Supplementary Note: Computed Substitutions in an Antibody Fv Directed at the Chaperone NapD

The target is NapD from an alphaproteobacterium, a small chaperone that assists maturation of the periplasmic nitrate reductase. The binder is an antibody Fv, numbered sequentially along each chain. Residues marked VH or VL are the antibody's; all others are NapD's.

NapD sequence: MSISSLVMHVRPEAIDAVTVALGEFEGVELHAVTEDSRLVVTVDQPDNRKASDTLTRLQGLSGVLNASLIYNYFEPDTDAKEEGDDSL

Starting Fv sequence: VH: EVQLQQSGPELEKPGASVKISCMASGYTFNNGDMNWVKQSNGKSLEWIGNIYIGEGITRYNQKFKDKATLTVDKSSSTAYMQLKSLTSEDSAVYYCAREDPDDRSPGAMAYWGQGTSVTVSS VL: DIVMTQSPATLSVTPGDRVSLSCRASQSILKYLHWYQQKSHESPRLLIKYNEPVGIPSRFSGSGSGSDFTLSINSVEPEDVGVYYCQNTLMIPLTFGSGTKLEIK

Predicted complex (target, then binder):
């Protein structure tokens, strides 16, 4: 489970286009648009790999100038891969 | 009228660097993106990156991030692209291009420079 | 990277023909596509932005969304000779197709 909060700096003239594009991303929610062309966005994904892929794609939108991670909460899956006990 | 005037042809040796200029006229040079495009063999078009002029923020194609450096000088209304560590694969025509100042859409290259030929001897 | 695939590579036509140039994106780019024309020894010229003409002759039109896009010329004129490129403008890198060369028989 991975939840990230970020601020996307977007060209003012691209805010509408980026907002539309955000609607196509699973686990992505827009929470605010500021007066200085920032979008406050959360990314909620089942694992770190999907979260990383989503963050990369968001930063890659053509109207986005940059993105800053504000908060990240990560809880790894508790898949117990038993490392071999070296008691032998 | 919007015009982008690029610097002249370059002939260089492998390992050298070149700096291509793109001087803008006919509009206020203070906002929007300046894009740079490579054209190889008169056909393949590759986007190198852009610079958001008002804040100097750059975005690069990952393929070119270690090859090209984009800058602007607002006082001279000029954008620059520096190519380093030249090889024969860098031989191409390089364009600067931008959106219409009155209808700024990201990635819409409405105005193009005339192109700058770079030839790297092998 | 989003791959833009254009077909055909070359299109040989007679003046007055109606033609269609195909562009396919490797993933959805919604409506965020532009078309360019490049004549011999010239810089590319923006023709169509988001399927909307940019001060060009009315015989040119763009259509499509998602992954499949078409540039149509309803009556080709000799001056239309050149290479036509589509461009992804949703995501960086802003990738171009390999081009369709339009030529007169």
């Amino acid at each position: 489970m991975s939840i990230s909060s970020l601020v996307m700096h977007v060209r003012p003239e691209a805010i509408d286009a980026v907002t539309v594009a955000l609607g196509e991303f699973e686990g992505v929610e827009l929470h605010a648009v500021t007066e200085d062309s920032r979008l406050v966005v959360t990314v909620d994904q089942p694992d770190n790999r999907k979260a990383s892929d989503t963050l990369t794609r968001l930063q890659g939108l053509s109207g986005v100038l940059n993105a800053s991670l504000i908060y990240n909460y990560f809880e790894p899956d508790t898949d117990a891969k038993e490392e071999g006990d070296d008691s032998l | 009228e919007v015009q982008l005037q690029q610097s002249g042809p370059e002939l260089e040796k492998p390992g050298a660097s070149v700096k291509i200029s793109c001087m803008a006229s006919g509009y206020t040079f203070n906002n929007g993106d300046m894009n740079w495009v490579k054209q190889s063999n008169g056909k393949s078009l590759e986007w190198i990156g852009n610079i958001y002029i008002g804040e100097g923020i750059t975005r690069y194609n990952q393929k070119f991030k270690d090859k090209a450096t984009l800058t602007v000088d607002k006082s001279s209304s000029t954008a620059y692209m520096q190519l380093k560590s030249l090889t024969s694969e860098d031989s191409a025509v390089y364009y600067c291009a931008r959106e219409d100042p009155d209808d700024r859409s990201p990635g819409a290259m409405a105005y193009w420079g005339q192109g700058t030929s770079v030839t790297v001897s092998s | 990277d989003i791959v833009m695939t254009q077909s055909p590579a070359t299109l040989s036509v007679t003046p007055g023909d109606r033609v269609s140039l195909s562009c396919r994106a490797s993933q959805s780019i919604l409506k965020y596509l532009h078309w360019y024309q490049q004549k011999s020894h010239e810089s590319p010229r923006l023709l169509i932005k988001y399927n909307e003409p940019v001060g060009i002759p009315s015989r040119f039109s763009g259509s499509g969304s998602g992954s499949d896009f078409t540039l149509s010329i309803n009556s080709v004129e000799p001056e239309d000779v050149g290479v036509y490129y589509c461009q992804n403008t949703l995501m960086i890198p802003l990738t171009f197709g390999s081009g369709t060369k339009l030529e007169i028989k």

The starting Fv sits over a helix running from P12 to E24, the loop beside it (L61 to V64) and nearby L65. VH D33 and VH E99 form salt bridges with R11, although VH E99 also lies close to the like-charged E13, which pairs with VH R104. VH Y52 packs on R11 and L65, VH I57 on L65, and VH P106 on R11, A14, S62 and G63. The VH R59 side chain hydrogen-bonds to the backbone of Q59 and V64. In VL, L30 rests on E24, Y32 on A17, L90 on L61, M91 on R57 and G60, and I92 on G60; the backbones of T89, L90 and I92 hydrogen-bond along G60 and S62.

All structures here are computed, and the binding changes reflect how a structure prediction model rates each variant's interface; nothing is measured. Each mutant carries two substitutions and is compared with the parent, the best design so far.

1. The first mutant combines VL Y32F (CDR-L1) with VL L90F (CDR-L3). It is predicted to bind more tightly than the starting design and becomes the parent. VL Y32 touches only A17, whereas F32 also packs on V20 and A21. VL L90 packs on L61; F90 keeps that contact and its backbone pairing with S62, and adds A21, E24 and F25. The salt bridge between VH R104 and E13 is lost. A plausible reason for the gain is that two nonpolar aromatic rings cover more of this largely nonpolar helix face.

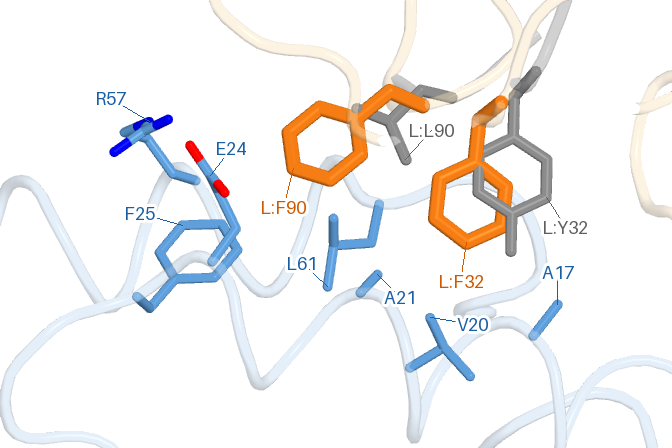
Close-up of VL Y32F and VL L90F with NapD A17, V20, A21, E24, F25, R57 and L61; old side chains are gray, new ones orange and the target's residues blue. Each close-up shows one of several predicted models, with close polar atoms joined by dashes; a bond that most other predictions lack is treated as absent in the text.

2. VH Y52L (CDR-H2) is paired with VL L30F (CDR-L1). Together they are predicted to destabilize the complex strongly, and the parent is retained. VH L52 still packs on R11 and L65, as Y52 does, but without an aromatic ring. VL F30 keeps E24 and loses V20. Elsewhere, VH D33 no longer packs on R11, and the hydrogen bond from VL S28 to E24 disappears. The loss of aromatic character beside R11 may contribute, but the two substitutions cannot be separated.

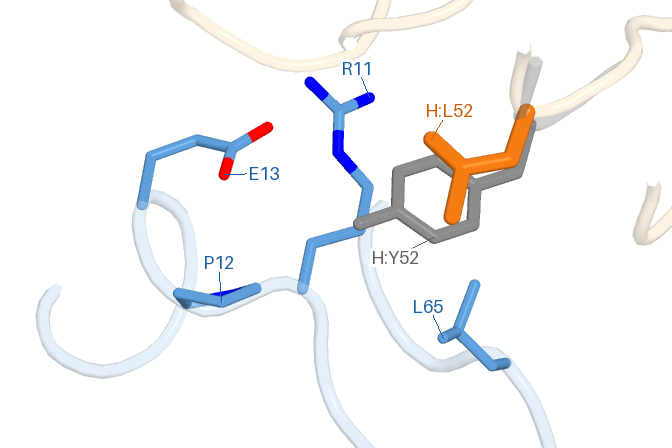
Close-up of VH Y52L with NapD R11, P12, E13 and L65.

3. VH G107F (CDR-H3) and VL L30G (CDR-L1) are introduced together. Predicted affinity rises, and this mutant is the new parent. VH G107 has no side chain and only grazes S62; F107 packs on A14, A17, S62 and G63. At VL 30, leucine's packing on V20 and E24 shrinks to a slight contact with E24. VL Q27 gains a hydrogen bond to R57, and the backbone of VL T89 again bonds to S62. The likeliest source of the gain is the new nonpolar ring over the two alanines, though the model does not test it alone.

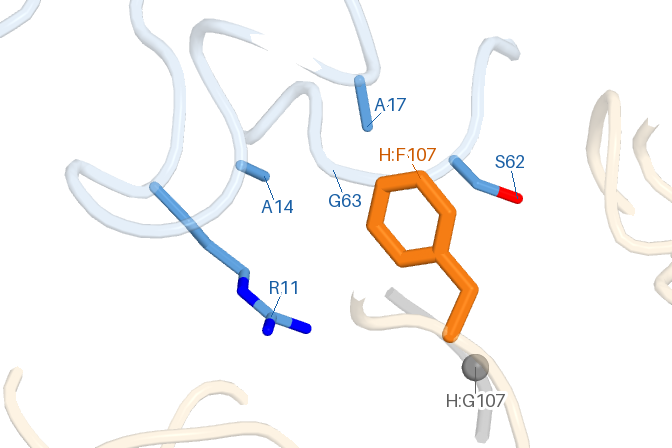
Close-up of VH G107F with NapD R11, A14, A17, S62 and G63.

4. Two CDR-H1 positions change here, VH N31R and VH D33E. The mutant ranks better than the parent and replaces it. VH 31 has no lasting contact with NapD before or after. VH E33 preserves both the packing on R11 and the salt bridge that D33 makes, since the acid is retained on a longer side chain. The visible gain lies elsewhere: the VH R59 side chain now also hydrogen-bonds to the backbone of G60 and L61. How the CDR-H1 changes produce this is not evident from the contacts.

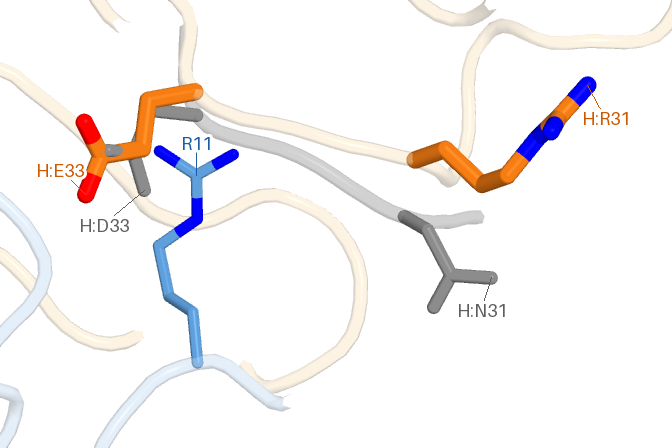
Close-up of VH N31R and VH D33E with NapD R11.

5. VL S28R and VL G30S both alter CDR-L1. Predicted affinity is essentially unchanged, so the parent stays. The hydrogen bond from VL S28 to E24 becomes a salt bridge from R28, with added packing, and VL S30 rests on E24 where G30 merely brushes it. Opposite charges suit each other here, yet the contacts do not show why the extra pairing brings no benefit.

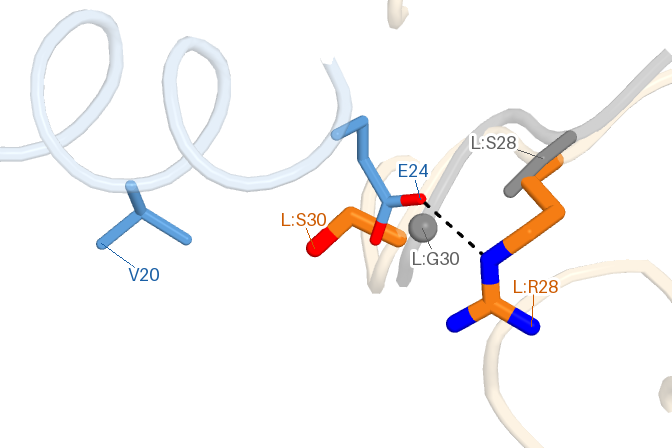
Close-up of VL S28R and VL G30S with NapD V20 and E24.

6. With VL G30L and VL F32I, CDR-L1 changes again. This mutant is predicted to bind more weakly, and the parent is kept. VL L30 packs on E24, but I32 has no stable contact in place of F32's packing on A17, V20 and A21. VH P106 also leaves A14, and VL Q27 loses its bond to R57. The smaller, non-aromatic isoleucine probably fails to reach the helix, which would fit the decline.

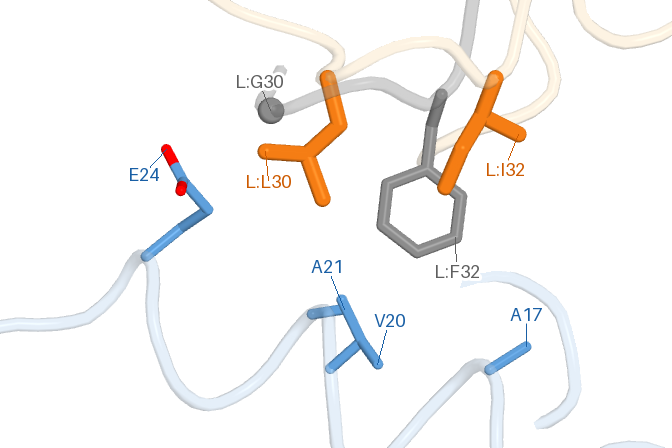
Close-up of VL G30L and VL F32I with NapD A17, V20, A21 and E24.

7. VL F32I returns, now alongside VL F90Y (CDR-L3). The complex is predicted to be greatly destabilized, and the parent remains. VL I32 again leaves the helix uncovered. VL Y90 holds A21, L61 and the backbone pairing with S62, but gives up E24 and F25. The likely cause is lost nonpolar cover at one or both positions; the share of each is unknown.

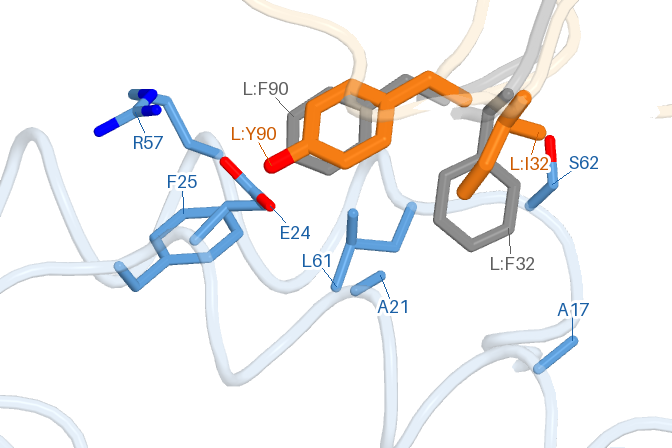
Close-up of VL F32I and VL F90Y with NapD A17, A21, E24, F25, R57, L61 and S62.

8. VH E33D (CDR-H1) is combined with VL I92N (CDR-L3). The mutant ranks worse than the parent, which is carried forward. VH D33 keeps the packing and salt bridge with R11, but VH R59 loses its bonds to the backbone of G60 and L61. VL N92 retains its backbone pairing with G60 while losing I92's side-chain packing there. Replacing a nonpolar side chain with a polar one may cost some contact, although the shorter acid could be equally responsible.

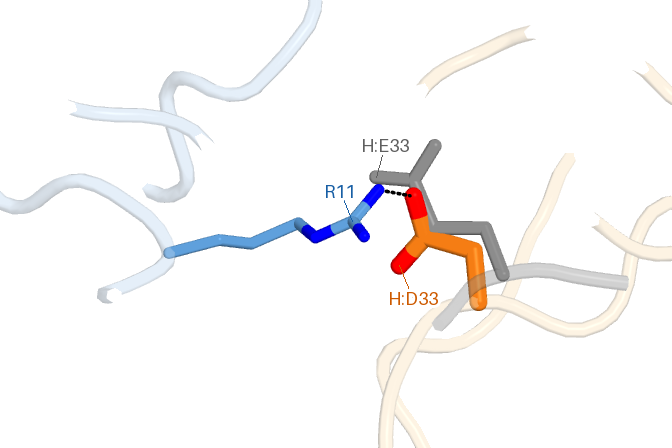
Close-up of VH E33D with NapD R11.

9. The next pair is VH I57V (CDR-H2) and VL L94Y (CDR-L3). No meaningful change in affinity is predicted, and the parent stands. VH V57 still packs on L65, as I57 does, and VL Y94 settles on S62, which L94 only skims. The bonds from VH R59 to G60 and L61 and from VL Q27 to R57 vanish. Valine and isoleucine are similar nonpolar side chains, which may explain the tolerance at VH 57.

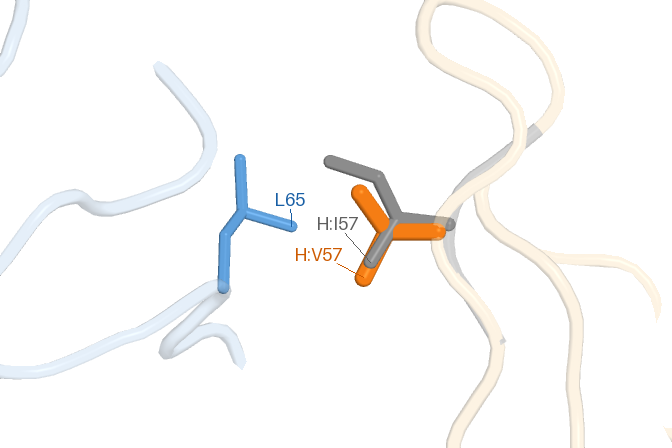
Close-up of VH I57V with NapD L65.

10. VH G32V (CDR-H1) accompanies a second use of VH I57V. The mutant is predicted to bind about as well as the parent, which is not replaced. VH V32 keeps a fleeting contact with R11 and loses the one G32 has with E13, while V57 again covers L65. VH E99 is no longer close to E13. With so little contact at VH 32, a neutral result is unsurprising.

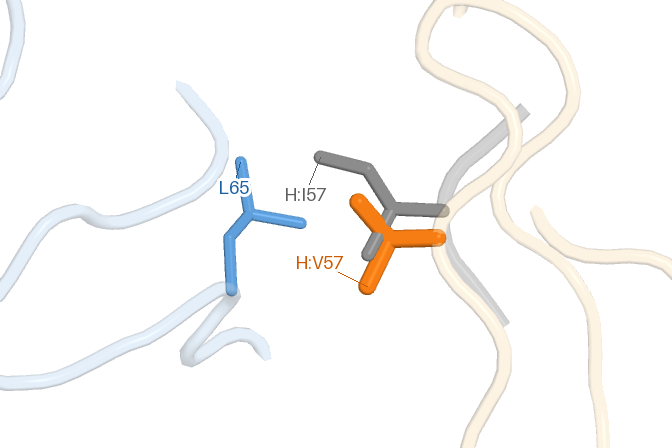
Close-up of VH I57V with NapD L65.

11. VH F107I (CDR-H3) is joined by VL S28D (CDR-L1). Predicted affinity falls sharply, and the parent is unchanged. VH I107 holds A17 and S62 but loses A14 and G63. VL D28 replaces a hydrogen bond to E24 with a clash of like charges. Both the reduced packing and the repulsion are reasonable explanations, and neither can be singled out.

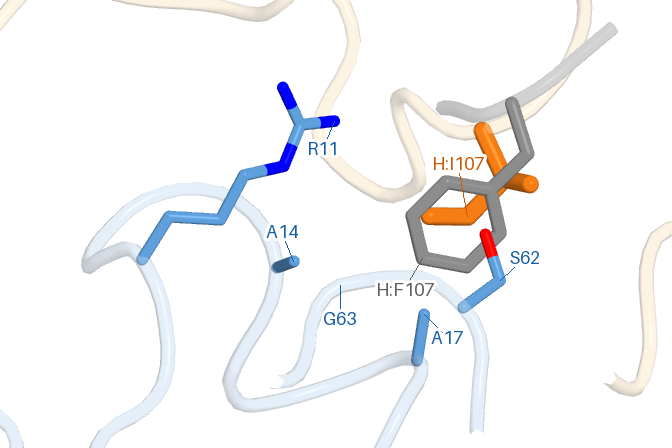
Close-up of VH F107I with NapD R11, A14, A17, S62 and G63.

12. VH G32E and VH F107E each place an acid in the heavy chain. The pair is predicted to destabilize the complex, and the parent persists. VH E32 makes only passing contact with R11. VH E107 packs on and hydrogen-bonds to S62, but abandons A14, A17 and G63, and the VH R59 bond to G60 is lost. A charged side chain is probably a poor substitute for phenylalanine beside alanines.

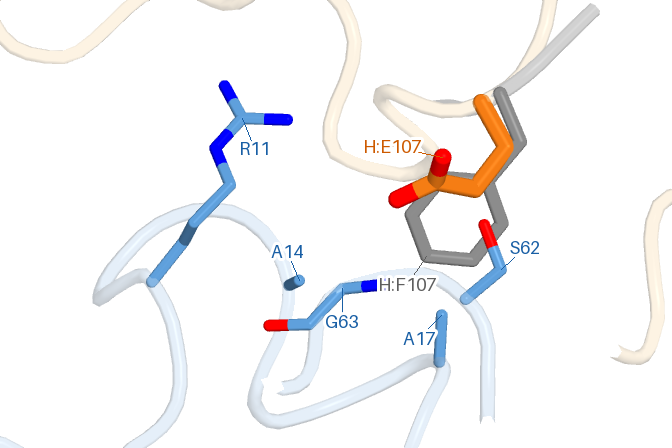
Close-up of VH F107E with NapD R11, A14, A17, S62 and G63.

13. VH I57V appears once more, this time with VL M91E (CDR-L3). The mutant ranks level with the parent, which is retained. VH V57 stays on L65. VL M91 packs on R57 and L61; E91 keeps L61 and forms a salt bridge with R57, while VL Q27 drops its bond to that arginine. The new charge pairing may offset what the methionine provides.

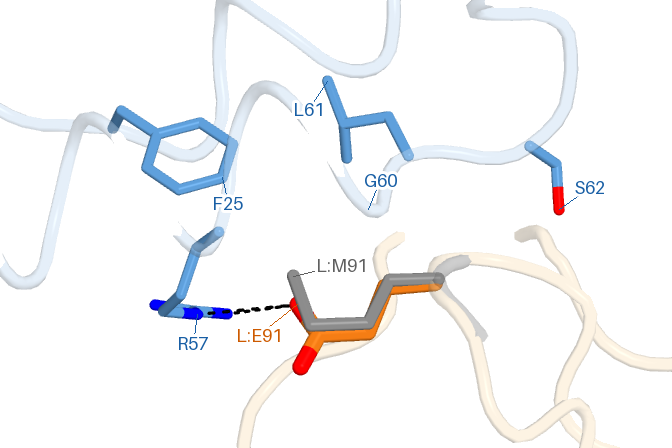
Close-up of VL M91E with NapD F25, R57, G60, L61 and S62.

14. VH R59S (CDR-H2) and VH P106I (CDR-H3) are tested together. The model expects weaker binding, and the parent is kept. VH R59 hydrogen-bonds through its side chain to the backbone of Q59, G60, L61 and V64; S59 has no stable contact at all. VH I106 stays on A14 but exchanges A17 for E13. The short serine's failure to replace the arginine's bonds probably matters, with an unknown contribution from VH 106.

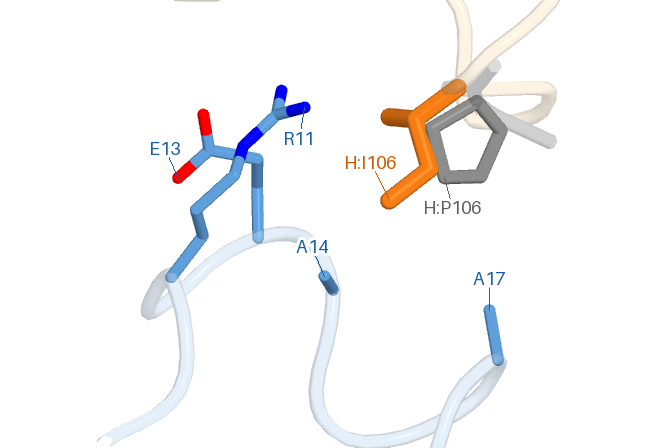
Close-up of VH P106I with NapD R11, E13, A14 and A17.

15. VL G30M and VL F32Y bring CDR-L1 back into play. Predicted affinity drops, leaving the parent in place. VL M30 gains packing on V20, A21 and E24, yet Y32 trades F32's packing on A17, V20 and A21 for a side-chain hydrogen bond to the backbone of A17. VH R59 also loses G60. The more polar tyrosine may suit this nonpolar patch less well than phenylalanine.

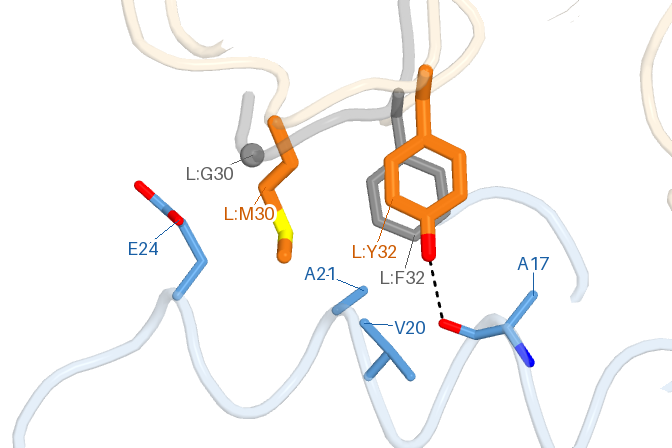
Close-up of VL G30M and VL F32Y with NapD A17, V20, A21 and E24.

16. VH I57W (CDR-H2) is coupled with VL L94F (CDR-L3). The mutant is predicted to bind more weakly than the parent, which stays. VH W57 packs on N66 as well as L65, and VL F94 packs on S62. The only listed loss is the VH R59 bond to the backbone of G60. The contacts therefore do not explain the result well.

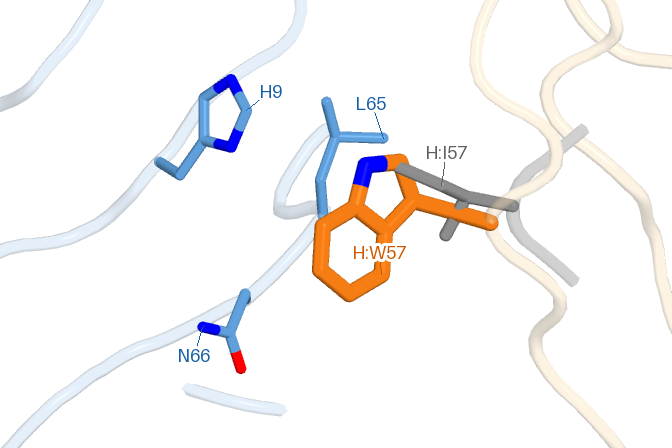
Close-up of VH I57W with NapD H9, L65 and N66.

17. VH E99I (CDR-H3) is combined with VL F90L (CDR-L3). A large loss of affinity is predicted, and the parent is not displaced. VH I99 has no stable contact, so the salt bridge with R11 goes, along with the unfavorable proximity to E13. VL L90 retains every contact listed for F90, including the backbone pairing with S62. The lost charge pairing is the clearest candidate cause, but the change at VL 90 may also contribute.

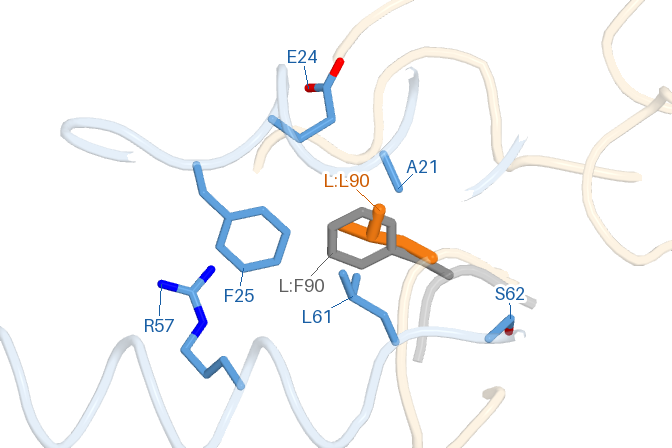
Close-up of VL F90L with NapD A21, E24, F25, R57, L61 and S62.

The best design overall is the mutant of paragraph 4. It carries VH N31R, D33E and G107F with VL L30G, Y32F and L90F, and is predicted to bind far more tightly than the starting Fv.

Final Fv sequence: VH: EVQLQQSGPELEKPGASVKISCMASGYTFNRGEMNWVKQSNGKSLEWIGNIYIGEGITRYNQKFKDKATLTVDKSSSTAYMQLKSLTSEDSAVYYCAREDPDDRSPFAMAYWGQGTSVTVSS VL: DIVMTQSPATLSVTPGDRVSLSCRASQSIGKFLHWYQQKSHESPRLLIKYNEPVGIPSRFSGSGSGSDFTLSINSVEPEDVGVYYCQNTFMIPLTFGSGTKLEIK

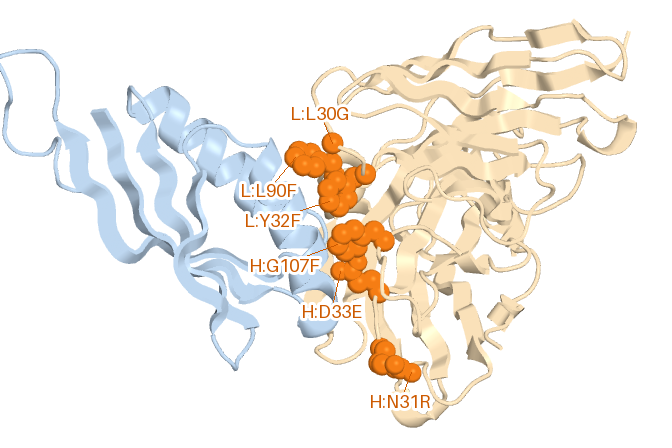
The whole final complex, with NapD pale blue, the Fv pale orange and the side chains that differ from the start shown as orange spheres.

What this target wants from a binder

Because every mutant carries two substitutions, these lessons are what the predictions favor, not isolated effects.

The predictions favor nonpolar aromatic side chains against the helix face of A14, A17, V20 and A21. Phenylalanine at VL 32, VL 90 and VH 107 occurs in the best design, and every mutant that replaces one of them ranks worse. Isoleucine, tyrosine or an acid is best avoided where tested at these positions.

R11 calls for negative charge, supplied by VH E33 and VH E99. Either acid at VH 33 keeps the salt bridge, with glutamate in the better-ranked mutants. VH Y52 also appears worth keeping beside R11. Near E24, an acid at VL 28 is a risk, while serine and arginine both seem acceptable.

The exposed backbone from Q59 to V64 suits a long side chain that can hydrogen-bond, as VH R59 does; losing some of its bonds can be tolerated, but the mutant that loses them all ranks worse. The backbone pairings of VL F90 and VL I92 complete this edge.

Other positions are more forgiving. Valine replaces isoleucine at VH 57 without predicted cost in three mutants, whereas tryptophan appears in a weaker one. VL 91 accepts methionine or glutamate near R57. At VL 30, glycine and serine rank alike, while larger side chains appear only in weaker mutants, always with another change that could be to blame.